# Binder mutations against a bacterial Post-SET domain-containing protein

The target was a bacterial Post-SET domain-containing protein.

Target sequence: MYPERYRHNPLYPTDSDFKIIKRDQITGLGVITKRSFETGDVVAALAGEVTTELTQHSLEIEPGLHLLDMHFAGFFLHSCHPNVCLDMPNRLVYALRPIAPNDYLLMDYGQTESVLFKQLECQCGSDNCRGWITGHAEGPNVELVEYQAFLQKQNVLA

Starting minibinder sequence: DELFDELRRTEEFREFIREFLEEMRERGIYVSYEDLVDMLRNLYDDFLEEGDFEEIKEDFFRNR

Computed backbone of the complex, before any changes:
């Protein structure tokens, strides 16, 4: 999955175990597993370029420091009921619950990221769905047209 | 893989990569030509059959 210069860790993800695919027109790309995991398993180690910039497909290591991973974990989808947790200081991914072949790898963006590059309306369908997704250190961006549209949908249901 | 290697040698593909890199730079993403090609190789089997690389680029910017 990663460029050949990253081939030094046996825990790096491989094409035999994972695949990046299009989920739908709203969500875009996601990562599925081809193998099973049990709760607490190490799913993979992560590689990428360390940067001080928050960008699309970056993952926060700590405030002001990000891992750009456009070959694997940068494509993880959000769920309010995730199946993986990212230990970014150690660049490890572990399973929060059993994961079956063809499942998407789902993280909670608000647990990893202080501030999101792009806030979004969640499509996870979970009972605990938060609706509008932000980083854990920010509020909704009230100037986003997408957020305003989300709020109007909530008013119709109220 | 041999099909992808032939495709990546075309001028049309090279122009697409240069445009994609420029759009990424406009958004603060600084990656090498070869890293982007490697990303597209990971996606190749699905999108070769159903879509084109412009759809991949749109999906890339649609994600987080």
């Amino acid at each position: 999955m990663y460029p050949e210069r990253y081939r030094h860790n046996p825990l790096y993800p491989t094409d035999s175990d994972f695949k990046i695919i299009k989920r739908d027109q709203i969500t875009g790309l996601g990562v599925i597993t081809k193998r099973s995991f049990e709760t607490g398993d190490v799913v993979a180690a992560l590689a990428g370029e360390v940067t001080t910039e928050l960008t699309q497909h970056s993952l926060e290591i700590e405030p002001g420091l990000h891992l750009l991973d456009m070959h694997f974990a940068g494509f993880f989808l959000h769920s309010c009921h995730p199946n993986v947790c990212l230990d970014m200081p150690n660049r490890l991914v572990y399973a929060l619950r059993p994961i079956a072949p063809n499942d998407y790898l789902l993280m909670d963006y608000g647990q990893t990221e202080s501030v999101l590059f792009k806030q979004l309306e969640c499509q996870c369908g979970s009972d605990n769905c938060r609706g509008w997704i932000t980083g854990h250190a920010e509020g909704p961006n009230v100037e986003l047209v997408e957020y305003q549209a989300f709020l109007q949908k909530q008013n119709v249901l109220a | 893989d041999e099909l992808f290697d032939e495709l990546r040698r075309t001028e049309e593909f090279r122009e697409f990569i240069r445009e994609f890199l420029e759009e990424m730079r406009e958004r603060g993403i600084y990656v090498s030509y070869e890293d982007l090609v490697d990303m597209l190789r990971n996606l190749y089997d699905d999108f070769l059959e159903e879509g084109d690389f412009e759809e991949i680029k749109e999906d890339f910017f649609r994600n987080r």

All structures and outcomes described here came from computational prediction, and none was measured in a laboratory.

## R64->L

The mutation R64->L was predicted to impair binding. The binder's C-terminal arginine had lain against target Y109, formed a salt bridge with target E113 and hydrogen-bonded to the backbone of target S58. Leucine has neither the charge nor the side-chain hydrogen-bond donors for such polar interactions. The mutant could not be placed on the target with confidence, and the starting design remained the reference.

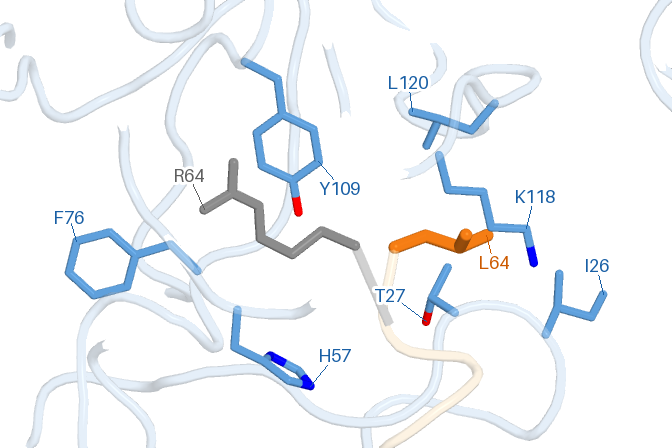
Binder R64->L is shown near target H57, Y109 and K118, with the old side chain in gray, the new one in orange and target residues in blue. The close-ups each come from a single predicted structure, whose polar contacts are dashed; only those that persist from model to model count as bonds in the text.

## D59->E

Lengthening an acidic side chain in the binder's fourth helix, D59->E, was predicted to improve binding. Like aspartate, glutamate touched target K22 and L29 and formed a salt bridge with K22, while binder R62 lost contact with target I26. The extra methylene may have let the carboxylate meet the lysine more comfortably, although the contacts alone did not explain the gain. This mutant became the reference.

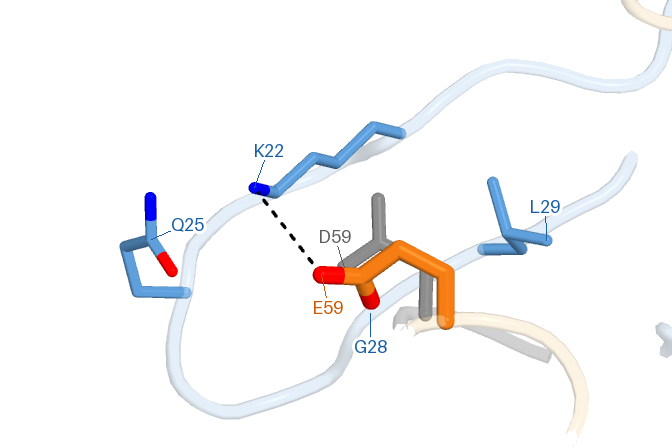
Binder D59->E is shown with target K22, Q25, G28 and L29.

## L40->I

The L40->I mutant outperformed the reference in silico. Neither leucine nor isoleucine at this position in the binder's third helix made lasting contact with the target, so any effect was presumably indirect, perhaps through the way the binder's helices fitted together. The mutation was carried forward alongside E59.

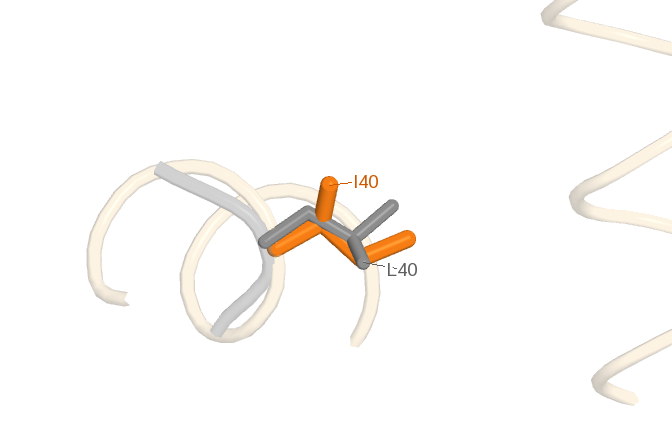
Binder L40->I is shown, with no target residue near enough to be drawn.

## R64->I

Isoleucine at the binder's C-terminus, R64->I, was predicted to diminish binding. In the current reference, the arginine's only steady partner was target Y109. Isoleucine kept that contact and added target K118, while binder N63 came against target H57. The added contacts brought no net benefit, suggesting that arginine's reach or charge mattered more. R64 was retained.

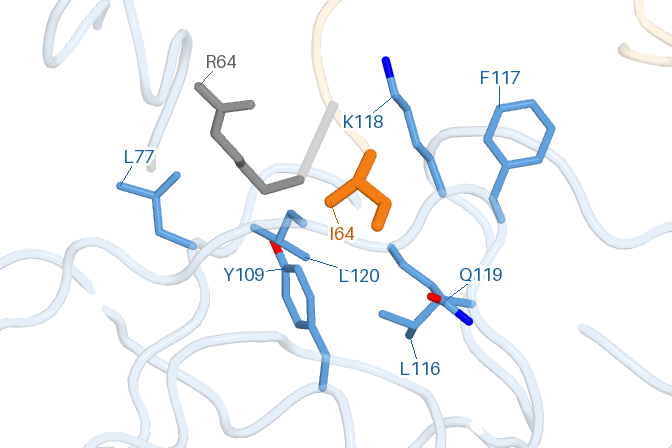
Binder R64->I is shown with target Y109, F117, K118 and L120.

## D35->N

With D35->N, in the binder's third helix, predicted binding was essentially unchanged. Aspartate had formed a salt bridge with target R5 but also sat near the like charge of target E49. Asparagine hydrogen-bonded to R5, kept the backbone hydrogen bond to target H71 and rested against that histidine; binder F60 lost contact with target F75. Removing the charge plausibly gave up an attraction and a repulsion together. The reference kept D35.

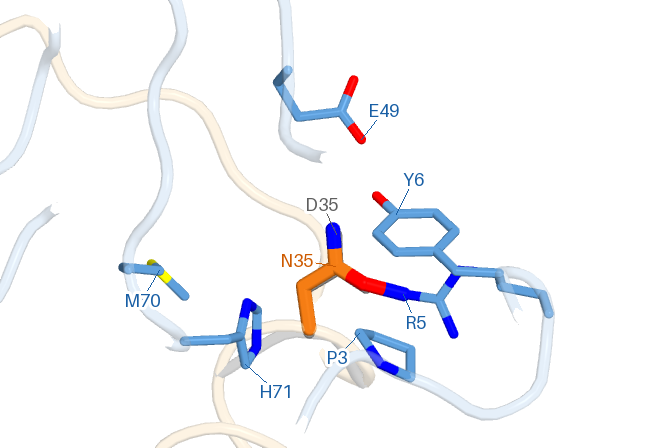
Binder D35->N is shown with target R5, E49 and H71.

## R64->V

The R64->V mutant underperformed in silico. Valine touched target Y109, as arginine had, so the contacts did not account for the difference. Leucine, isoleucine and valine had now all fallen short, which implied that a nonpolar surface alone could not replace a long, positively charged side chain here. The mutation was dropped.

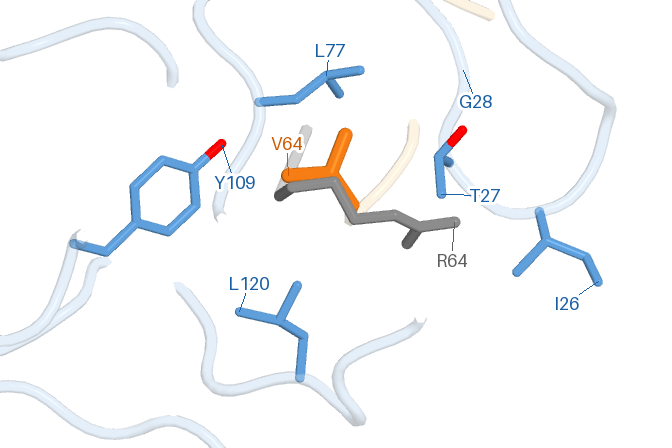
Binder R64->V is shown with target I26, T27, Y109 and L120.

## M39->E

M39->E was predicted to impair binding severely. The methionine, in the binder's third helix, had nestled against target M70 and F75, whereas the glutamate mutant had no reliable docked arrangement. A carboxylate pressed against these nonpolar side chains would shed water without gaining a charged partner, a likely reason for the loss. M39 stayed.

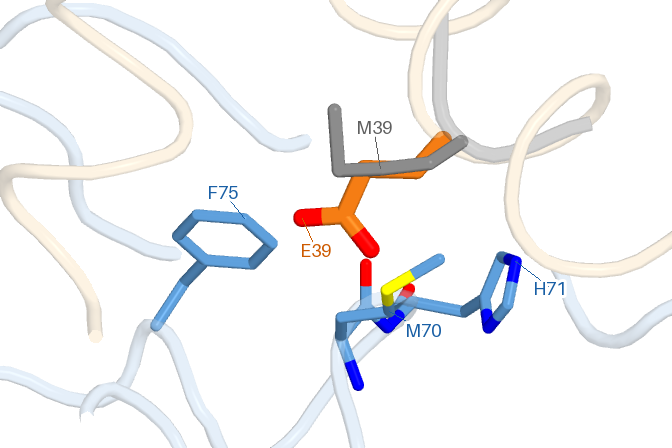
Binder M39->E is shown near target M70, H71 and F75, with the mutant superimposed on the earlier design's pose.

## F60->A

Truncation by F60->A, in the binder's fourth helix, was predicted to diminish binding. Phenylalanine had fitted against target H57, M70 and F75. Alanine preserved only the backbone hydrogen bond to H57. Elsewhere, binder L36 parted from target M70, and binder E55 lost its salt bridge with target K22. The ring therefore seemed both to fill nonpolar space and to steady the surrounding interface, and it was kept.

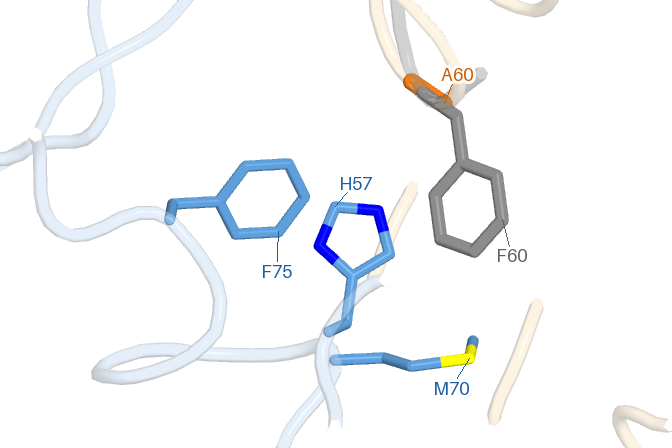
Binder F60->A is shown with target H57, M70 and F75.

## F60->Q

The F60->Q mutant underperformed by a wide margin in silico. Its position on the target was uncertain, so no new contacts could be assigned. Glutamine restores some of the bulk missing from alanine, but its flexible, polar side chain was probably a poor substitute for a ring among target H57, M70 and F75. The reference was unchanged.

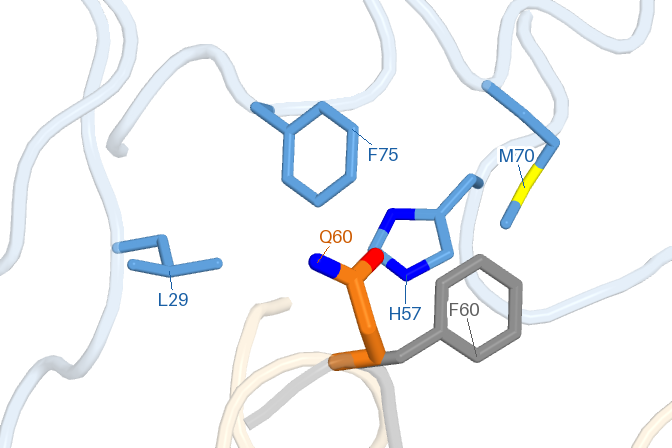
Binder F60->Q is shown with target L29, H57, M70 and F75.

## L36->Y

A large drop in binding was predicted for L36->Y. Leucine had extended from the binder's third helix to touch target M70, and with tyrosine no dependable binding geometry emerged. The larger, rigid ring may have crowded this spot, or its hydroxyl may have lacked a partner. L36 was retained.

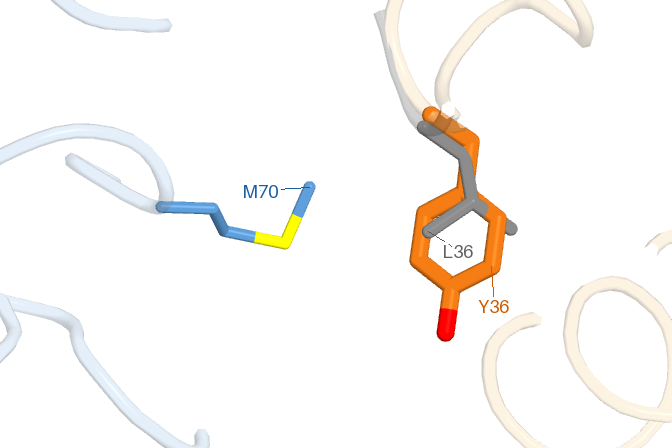
Binder L36->Y is shown beside target M70.

## E59->F

The mutation E59->F was predicted to impair binding. Phenylalanine spread over target K22, D24, Q25, G28 and L29 but could not form glutamate's salt bridge with K22. Binder F47 and R62 gained contacts with target K22 and Q25, respectively, and binder F61 gained a backbone hydrogen bond to target K118. The broader footprint apparently did not repay the loss of the charge pair, and E59 stayed.

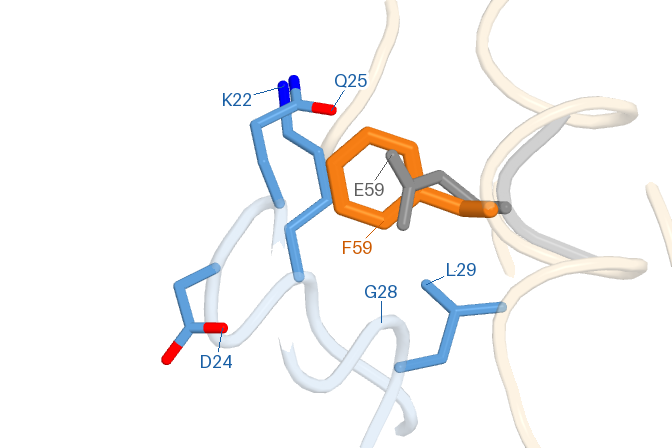
Binder E59->F is shown with target K22, D24, Q25, G28 and L29.

## L36->A

In silico, L36->A underperformed the reference. Alanine no longer reached target M70. Its neighbors in the binder suffered too: D35 lost its backbone hydrogen bond to target H71, and M39 lost contact with target F75. Together with the tyrosine result, this suggested a site suited to a medium-sized nonpolar side chain, with excess bulk the more costly change. Leucine was kept.

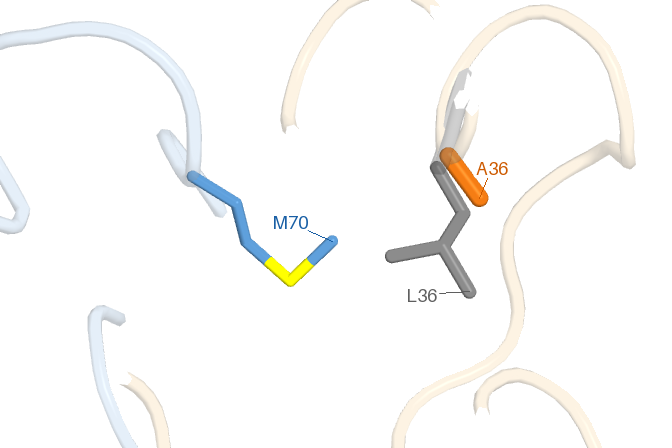
Binder L36->A is shown beside target M70.

## F60->L

F60->L was predicted to diminish binding sharply. Although leucine is hydrophobic, the mutant could not be docked with any certainty. Considered with alanine and glutamine, it suggested that target H57, M70 and F75 favored the size and flat face of an aromatic ring. Why leucine and glutamine fared worse than alanine was not evident from the contacts. F60 remained.

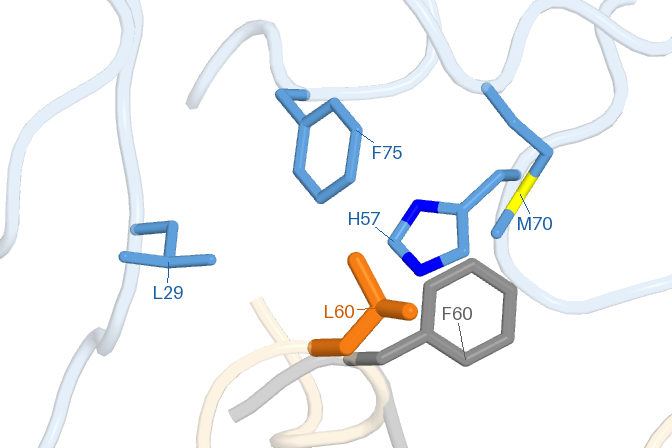
Binder F60->L is shown with target L29, H57, M70 and F75.

## F61->Y

Adding a hydroxyl with F61->Y made little difference to predicted binding. This residue of the binder's fourth helix engaged target Q56 through a backbone hydrogen bond both before and after, which may explain the tolerance. Binder F60 gained contact with target Q56 and lost target F75, and the salt bridge between binder E55 and target K22 disappeared. The mutation was not adopted.

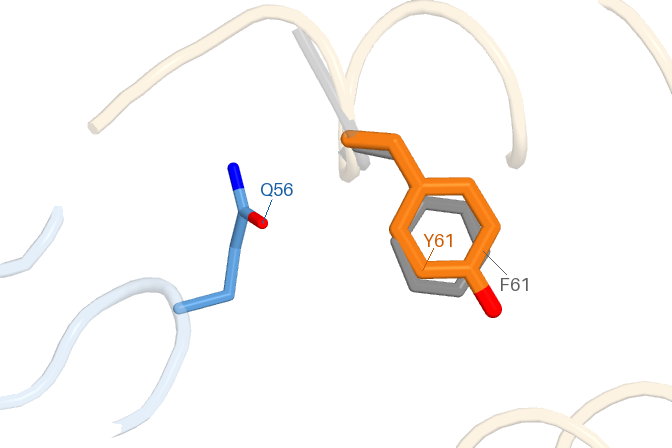
Binder F61->Y is shown beside target Q56.

## E59->A

The E59->A mutant underperformed in silico. Alanine touched target G28 and L29 but gave up the contact and salt bridge with target K22. Binder F47 moved against K22, and binder R62 against target Q25 and I26, while binder D38, D46 and F60 lost contact with target P3, I21 and M70, respectively. Both a large and a small uncharged replacement had now fallen short, pointing to the value of the acid. E59 was retained.

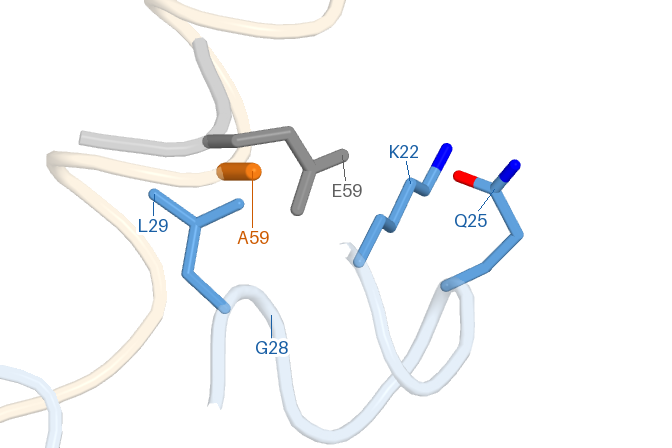
Binder E59->A is shown with target K22, Q25, G28 and L29.

## M24->Y

For M24->Y, in the binder's second helix, binding was predicted to be greatly impaired. Methionine had rested against target M70, whereas the tyrosine mutant yielded no trustworthy placement. As at binder position 36, a rigid ring may have been hard to accommodate among the side chains gathered around M70. The reference kept M24.

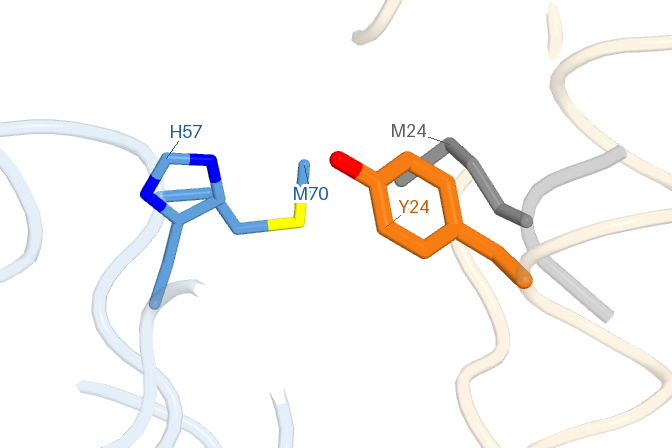
Binder M24->Y is shown with target H57 and M70.

## D38->V

The mutation D38->V was predicted to boost binding. Aspartate, in the binder's third helix, had lain against target P3 without forming a salt bridge. Valine maintained that contact and also reached target H71, although binder F60 lost contact with target M70. A small hydrophobic side chain probably suited the proline and histidine rings better than an unpaired charge did. This mutant became the reference.

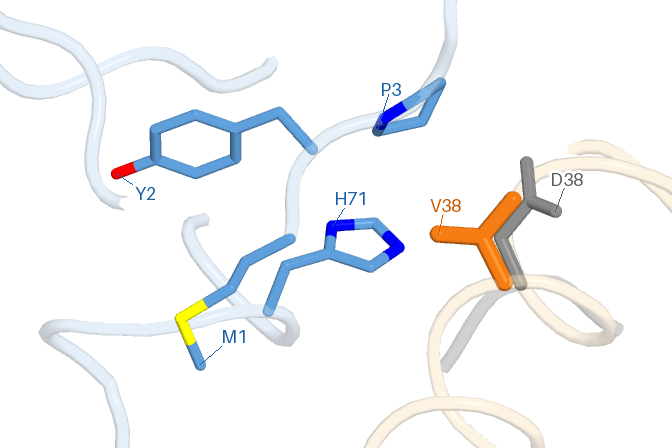
Binder D38->V is shown with target M1, Y2, P3 and H71.

## The resulting design

The best design overall carried D38->V + L40->I + D59->E. It far outperformed the starting design in silico, and its interface was predicted with confidence.

Final minibinder sequence: DELFDELRRTEEFREFIREFLEEMRERGIYVSYEDLVVMIRNLYDDFLEEGDFEEIKEEFFRNR

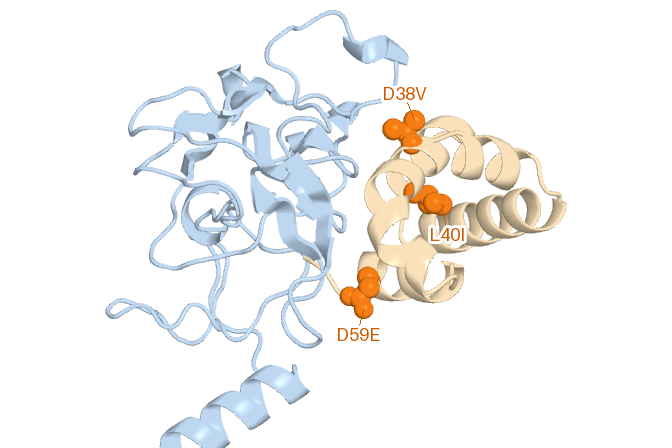
The whole final complex is shown with the target in pale blue, the binder in pale orange and the side chains that differ from the start as orange spheres.

## What the predictions favored against this target

The predictions favored a closely fitted nonpolar cluster around target M70, F75 and H57. Binder M24 and L36 met M70, binder M39 met M70 and F75, and binder F60 met H57 and F75. Methionine suited positions 24 and 39, leucine position 36, and phenylalanine position 60. The changes to avoid were tyrosine at 24 or 36, alanine at 36, glutamate at 39, and alanine, glutamine or leucine at 60.

Around this cluster, the preferred charges were those with partners. Binder position 59 favored an acid facing target K22, with glutamate ahead of aspartate. Position 64 favored arginine, which in the final model again lay against target Y109, paired with target E113 and hydrogen-bonded to the backbone of target S58. Nonpolar replacements at either position were predicted to weaken binding, even when they added contacts.

Binder position 38, beside target P3 and H71, favored valine over an unpaired aspartate, and position 40 favored isoleucine over leucine without steadily touching the target. There was more latitude at position 35, which accepted asparagine between the opposing charges of target R5 and E49, and at position 61, which bound through its backbone and accepted either phenylalanine or tyrosine.